Interviewer: The target is a BrnT family toxin from Actinomycetes, with this sequence: MDETYRFDDESYRHLGAAGVGWQSALDVLHARPRLRQHLGGVLRVAAADRDGRWLTVALVEEGDDGYLVVSARDLSDAERATVRRLIGEGGSA

The starting binder is an antibody Fv: VH: QVQLVQSGAEVKKPGASVKVSCKASGYTFTNYYIHWVRQAPGQGLEWVGWINPKSGDTFYAQKFRGRVTMTRDTSISTAYMELSRLRSDDTAVYYCARLRKSGSSSTLYLDPWGRGTLVTVSS VL: QAVLTQPPSVSGAPGQRVTISCTGSSSDNSIYIGVHWYQQLPGTAPKLLIYENNKRPSGVPDRFSGSKSGTSASLAITGLQAEDEADYYCQSFEFSNDEWVFGGGTQLTVL

Predicted structure:
Amino acid sequence: MDETYRFDDESYRHLGAAGVGWQSALDVLHARPRLRQHLGGVLRVAAADRDGRWLTVALVEEGDDGYLVVSARDLSDAERATVRRLIGEGGSA
Amino acid sequence: QVQLVQSGAEVKKPGASVKVSCKASGYTFTNYYIHWVRQAPGQGLEWVGWINPKSGDTFYAQKFRGRVTMTRDTSISTAYMELSRLRSDDTAVYYCARLRKSGSSSTLYLDPWGRGTLVTVSS
Amino acid sequence: QAVLTQPPSVSGAPGQRVTISCTGSSSDNSIYIGVHWYQQLPGTAPKLLIYENNKRPSGVPDRFSGSKSGTSASLAITGLQAEDEADYYCQSFEFSNDEWVFGGGTQLTVL
Repeated sequence: MDETYRFDDESYRHLGAAGVGWQSALDVLHARPRLRQHLGGVLRVAAADRDGRWLTVALVEEGDDGYLVVSARDLSDAERATVRRLIGEGGSA
Repeated sequence: QVQLVQSGAEVKKPGASVKVSCKASGYTFTNYYIHWVRQAPGQGLEWVGWINPKSGDTFYAQKFRGRVTMTRDTSISTAYMELSRLRSDDTAVYYCARLRKSGSSSTLYLDPWGRGTLVTVSS
Repeated sequence: QAVLTQPPSVSGAPGQRVTISCTGSSSDNSIYIGVHWYQQLPGTAPKLLIYENNKRPSGVPDRFSGSKSGTSASLAITGLQAEDEADYYCQSFEFSNDEWVFGGGTQLTVL
């Protein structure tokens, strides 16, 4: 199951408005570990980029394996703590 | 044919709780999210939240967090919405609706809708 | 709360064309991924009219059409008929809070 990620002009505009580069968004999407949340037809992914910046990226499904990147933003301190706990807890038992 | 059949009208006093049901038929219940939307008399549509019947996961609009609970019983293809600590401004028709799935961004629309359940909160 | 803005009312005579606008706020990118329209006849539940900006479900006549440009979407009804008198709602998804958002609704009166 290979996911593909697409950016269009609006993707770059929304990312730019949030101060997030396309590479940081891709870092989050490729990160392991990462937190994935399905919101019906929206996928939200949270992780750190290569510089340690904790972000959440929103995507919409465009096909069986394709996703359009819609927006990104920094996690709040509370959100970051929650995500870090959840993705660290995924490897422990 | 795809149908969502809702429970009957309710009359409640302020401070009480109400639980509305939505029974699905004509499709695989666990494959589609169920959304709840309300409409006060003479007013517009207001989104309440969703439940994923497969997992039981929920997400509630900020306005209703702390007062709403959505559940389901997959053995009878039925979703439920419970609203607690009722106030007179909770008087509304409460609709359930199915989130459509597709291979496109269109998965964010609702079809079909139940006929609605009138909840009247009066002192 | 994010809002999709619709005119509160529109009117037209039978046979005419009317349009209903649906505009997102400048910070709202919800219409970017799709706008959907619902018709609510008096005393009934909403019913899907247009999905994915401009697609009609089976049974919806082609005199109903939708479009989107920038942060604004539009529903057009040509050949207006008395039975079109209803409330019309646009709907999308608000990414700032992950909520489904409806427009305030437009009451169409057929003169």

Where does it sit?

Designer: On strands carrying target V42, R44, V60 and V70, the loop from L39 to G41, and helix residue H14. Numbering runs sequentially along each chain rather than by an antibody scheme. All structures here are computed predictions, and outcomes are judged from their interfaces, not measured.

Interviewer: The first round tries heavy-chain W50N, replacing a tryptophan that rests against target L39. What happens?

Designer: The modelled interaction gets stronger, and this becomes the best design so far. The asparagine hydrogen-bonds to the backbone of target L39, and the pose shifts, letting heavy-chain Y33 hydrogen-bond to target E61. A small polar side chain may suit this loop's exposed backbone better than a bulky ring.

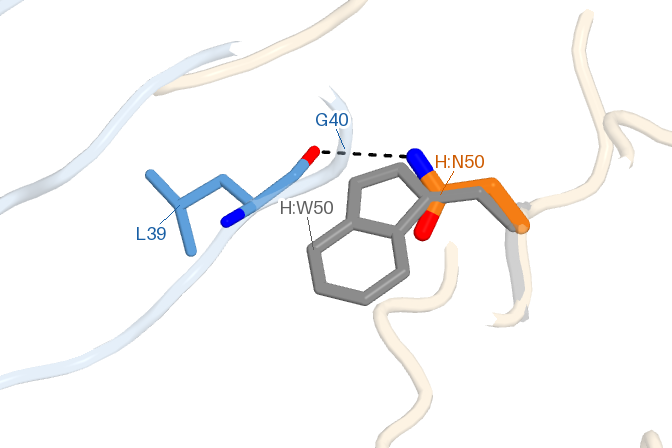
Heavy-chain W50N near target L39 and G40, with the old binder overlaid on the new pose, the old side chain gray, the new orange and target residues blue. Dashes in these pictures mark polar contacts in a single prediction; the text follows the consensus of the predictions, so the two can differ.

Interviewer: What about heavy-chain S104N? The serine only grazes target E62.

Designer: Computed binding goes down, so the serine stays. The new residue makes a backbone hydrogen bond to target R6, which doesn't explain the decline.

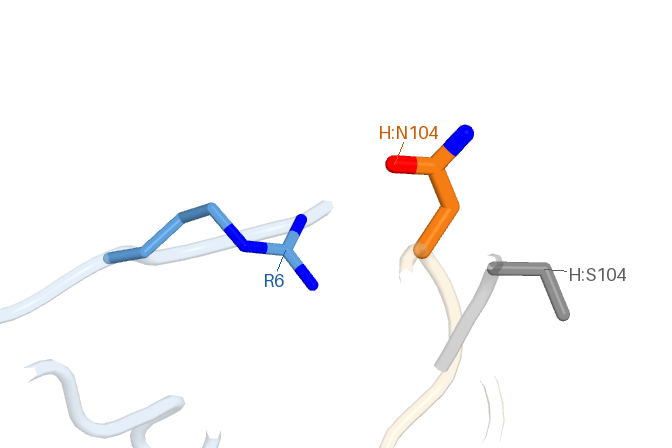
Heavy-chain S104N and target R6, with the old binder overlaid on the new pose.

Interviewer: Heavy-chain F59 lies against target L39. How does F59Y fare?

Designer: The design is more likely to bind, by the model, and the change is kept. The ring still meets target L39, while heavy-chain K101 gains a salt bridge to target E61 and light-chain W100 reaches target G40. The added hydroxyl has no evident partner, so the benefit may be indirect.

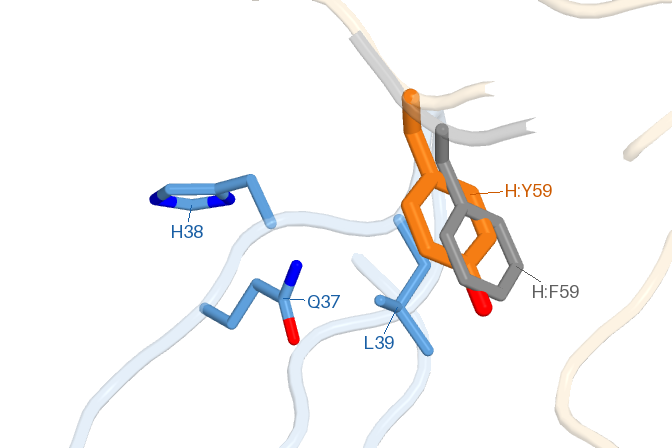
Heavy-chain F59Y beside target Q37, H38 and L39.

Interviewer: Light-chain I33V shortens a side chain touching target V60 and V70. Does that matter?

Designer: Computed binding is about the same, and isoleucine stays. Valine reaches both target residues too, suggesting that this hydrophobic patch accepts either branched side chain.

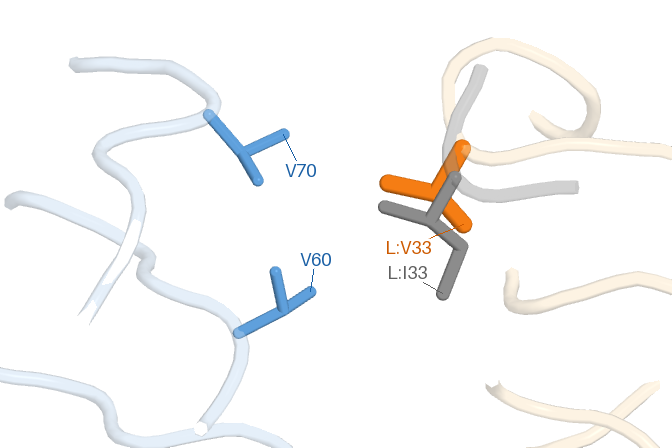
Light-chain I33V with target V60 and V70.

Interviewer: And heavy-chain S106D, where the serine brushes target V60 and E62?

Designer: The modelled interaction gets weaker, and the change is dropped. Aspartate sits against target E62, so repulsion between the two negative charges is the likely cause.

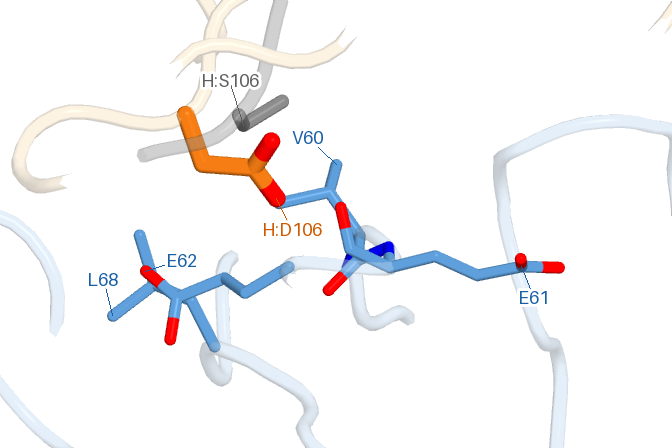
Heavy-chain S106D among target V60, E61, E62 and L68.

Interviewer: Light-chain F93 contacts target L39 and V42. What does F93L do?

Designer: It makes the design far less likely to bind, by the model, so phenylalanine stays. The prediction can't place the binder reliably. Leucine is also hydrophobic, but perhaps can't fill the space as the broad ring does.

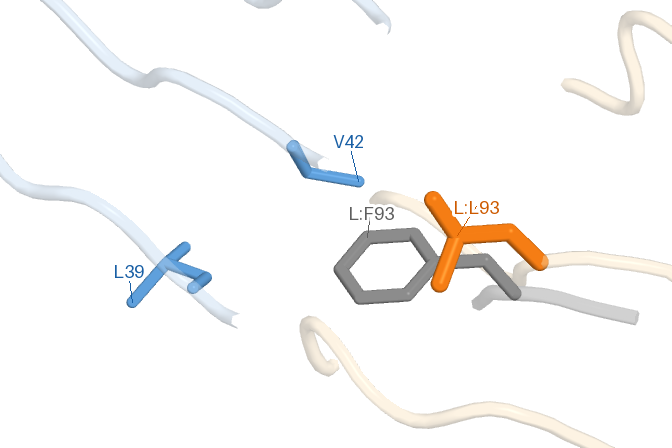
Light-chain F93L near target L39 and V42.

Interviewer: This round pairs heavy-chain L99S with light-chain N29Q. The leucine skims target G40 and G41, and the asparagine leans on target H14. What is the result?

Designer: Computed binding goes up, and both changes carry forward. The serine has no consistent target contact, and the glutamine just reaches target S71. Heavy-chain Y33 gains a hydrogen bond to the backbone of target G41, light-chain Y32 meets target S71, and light-chain W100 meets target L39, although losses include the heavy-chain K101 salt bridge. The neighbours may settle better around the target loop, but neither change can be credited alone.

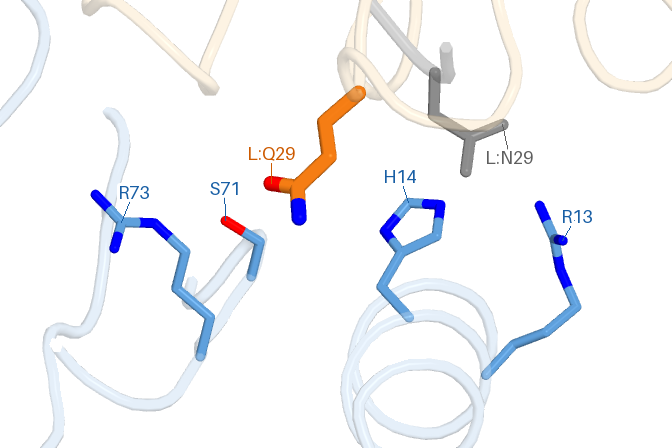
Light-chain N29Q with target R13, H14, S71 and R73.

Interviewer: Light-chain F93 now rests on target V42. What comes of F93V?

Designer: Computed binding falls sharply, and the change is discarded. As with leucine, no dependable pose emerges. Both smaller side chains falling short suggests that the ring's size or flat shape matters here.

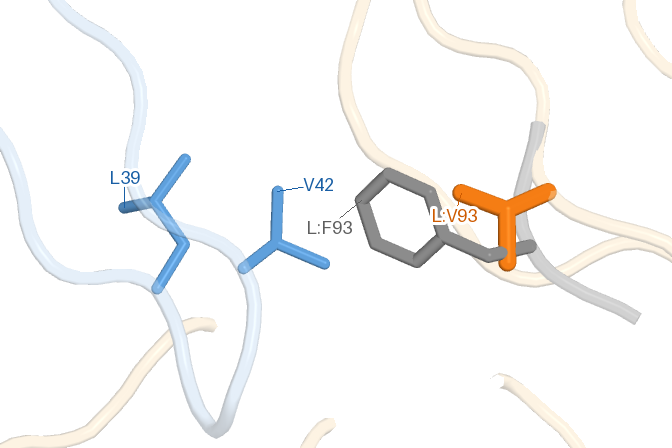
Light-chain F93V near target L39 and V42.

Interviewer: Next come heavy-chain Y33E and L108P together. The tyrosine covers target G40 and G41, hydrogen-bonding to the G41 backbone and to E61. The leucine touches target G41 and V42.

Designer: The modelled interaction gets much weaker, and neither is kept. Glutamate hardly reaches target G40, while proline sits on G40 and G41 instead of G41 and V42. Losing the tyrosine's bonds and placing an acid near target E61 could both hurt, but proline may also distort its own loop.

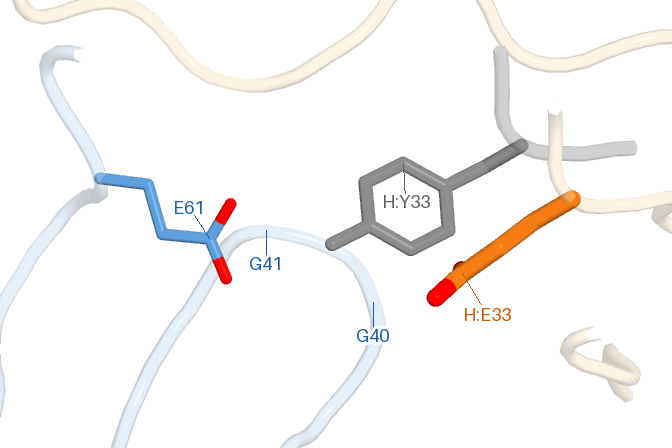
Heavy-chain Y33E with target G40, G41 and E61.

Interviewer: How about heavy-chain Y59F with heavy-chain S104P? The tyrosine lies on target L39, and the serine lightly touches target E62.

Designer: By the model, this pair is far less likely to bind, so it is set aside. Phenylalanine still meets target L39, and proline grazes target E62 and G63, but heavy-chain Y33 loses its hydrogen bonds to target G41 and E61. That fits the earlier preference for tyrosine at heavy-chain 59, though proline may share the blame.

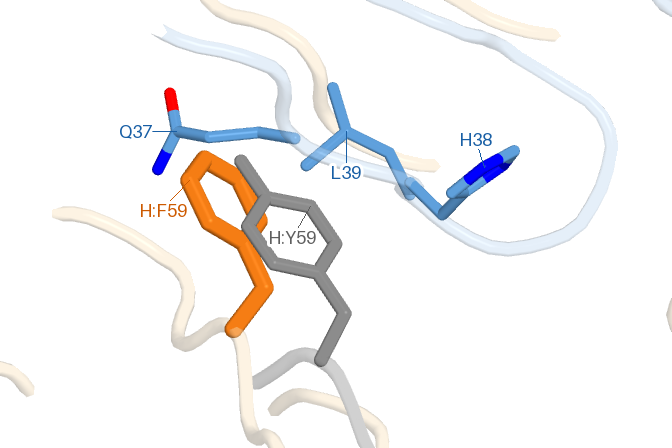
Heavy-chain Y59F beside target Q37, H38 and L39.

Interviewer: And heavy-chain Y59E alone, replacing that same ring on target L39?

Designer: Computed binding goes down steeply, and tyrosine stays. Glutamate touches target L39 and hydrogen-bonds to target Q37, yet heavy-chain Y33 again loses its bonds to target G41 and E61. Tyrosine at heavy-chain 59 may position the loop contacts in a way that neither phenylalanine nor glutamate matches.

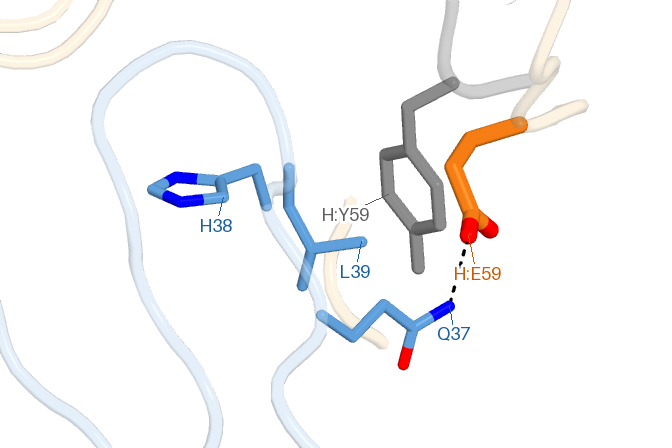
Heavy-chain Y59E beside target Q37, H38 and L39.

Interviewer: Heavy-chain Y33R replaces the tyrosine that covers target G40 and G41 and bonds to G41 and E61. How does it compare?

Designer: The modelled interaction is much weaker than in the best design so far, which stands. Arginine still covers both glycines and forms a salt bridge with target E61, but the hydrogen bond to the G41 backbone is gone. Pairing charges apparently can't replace the ring's fit and that bond.

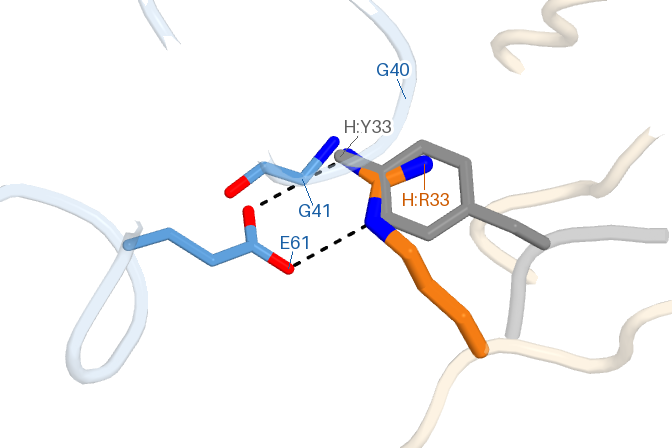
Heavy-chain Y33R with target G40, G41 and E61.

Interviewer: Light-chain W100 presses against target L39 and G40. What happens with W100L?

Designer: The design becomes far less likely to bind, by the model, so tryptophan remains. The binder's placement is too uncertain to read contacts from. Glycine has no side chain, so a wide ring may be needed to reach that stretch of backbone.

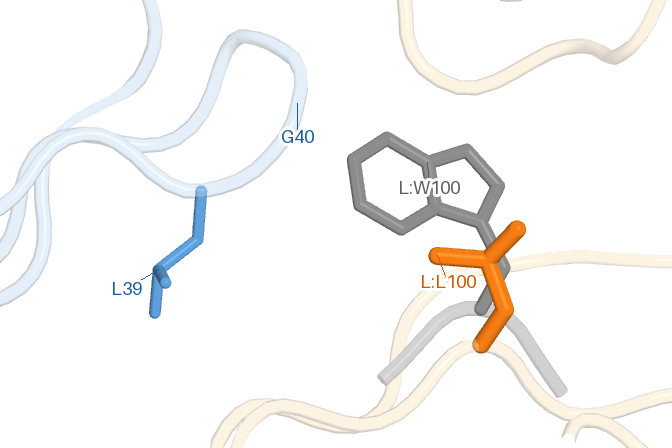
Light-chain W100L near target L39 and G40.

Interviewer: Another round combines heavy-chain S105T and light-chain D98S. The serine brushes target E62, while the aspartate touches target L39 and forms a salt bridge with R44.

Designer: Computed binding goes down, and both are dropped. The pose shifts, leaving threonine faintly touching target V60, L68 and V70, and the new serine faintly touching target L39 and R44. Heavy-chain N50 moves its hydrogen bond to the backbone of target G40, and heavy-chain Y33 lets go of target E61. The lost salt bridge is a plausible cause, but the pair doesn't isolate it.

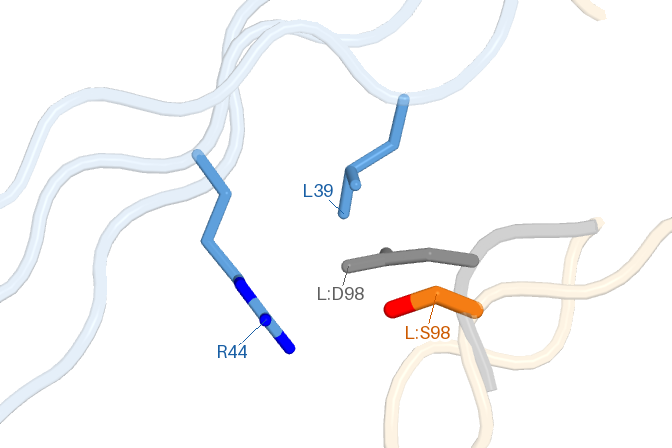
Light-chain D98S with target L39 and R44.

Interviewer: What about light-chain D98E, lengthening the acid that meets target L39 and R44?

Designer: The modelled interaction gets weaker, so aspartate stays. Glutamate keeps the salt bridge and touches both residues, but light-chain Y32 loses target H14, V70 and S71 as light-chain S30 picks up H14 and S71. The extra length may nudge the light-chain loops into a poorer arrangement.

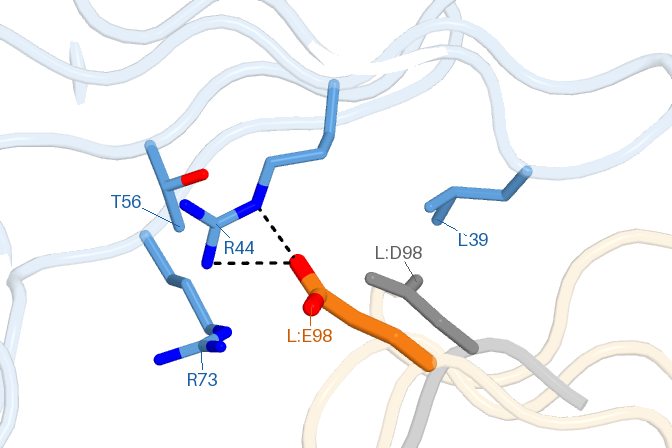
Light-chain D98E among target L39, R44, T56 and R73.

Interviewer: Light-chain F95 sits on target A58 and V70, and its backbone hydrogen-bonds to target R44. What does F95I do?

Designer: Computed binding is essentially unchanged, and phenylalanine is retained. Isoleucine keeps the backbone bond and target V70 but loses A58. Light-chain Y32 loses the same contacts as in the previous round, so that loss alone probably doesn't explain the earlier decline.

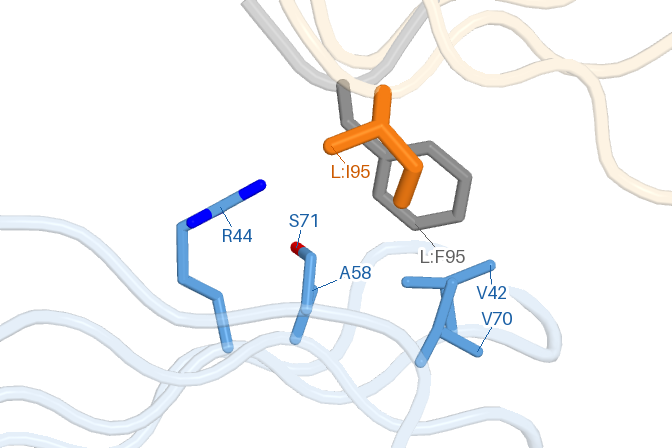
Light-chain F95I with target V42, R44, A58, V70 and S71.

Interviewer: Which design comes out best overall?

Designer: The one carrying heavy-chain W50N, F59Y and L99S with light-chain N29Q. Its modelled interaction is far stronger than the starting design's, and its interface is predicted with confidence. Its sequence is: VH: QVQLVQSGAEVKKPGASVKVSCKASGYTFTNYYIHWVRQAPGQGLEWVGNINPKSGDTYYAQKFRGRVTMTRDTSISTAYMELSRLRSDDTAVYYCARSRKSGSSSTLYLDPWGRGTLVTVSS VL: QAVLTQPPSVSGAPGQRVTISCTGSSSDQSIYIGVHWYQQLPGTAPKLLIYENNKRPSGVPDRFSGSKSGTSASLAITGLQAEDEADYYCQSFEFSNDEWVFGGGTQLTVL

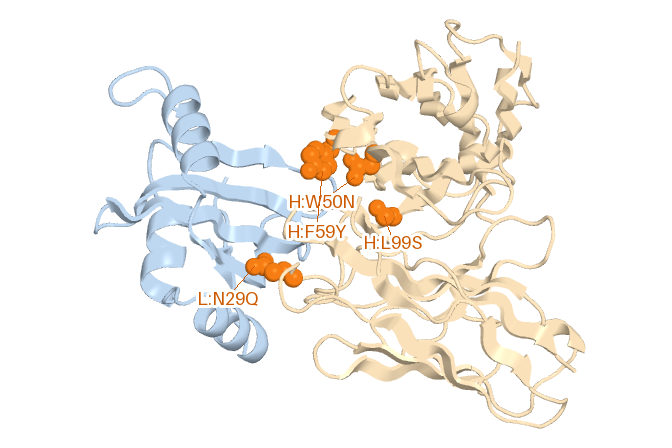
The whole final complex, with the target pale blue, the binder pale orange and side chains that differ from the start as orange spheres.

Interviewer: So what does this target want from a binder?

Designer: The predictions favor surrounding the target's L39 to G41 loop with aromatic rings and hydrogen bonds to its backbone. That means tyrosine at heavy-chain 33, which also reaches target E61, tyrosine at heavy-chain 59 and tryptophan at light-chain 100, but a small polar asparagine at heavy-chain 50.

On the strands, they favor phenylalanine at light-chain 93 against target V42, and the short acid at light-chain 98 against target R44. The hydrophobic contacts around target V70 look more forgiving, accepting isoleucine or valine at light-chain 33, and phenylalanine or isoleucine at light-chain 95.

They argue against shrinking the rings at light-chain 93 and 100, putting an acid beside target E62, or trading the tyrosines at heavy-chain 33 and 59 for charged residues, even when that creates a new salt bridge or hydrogen bond.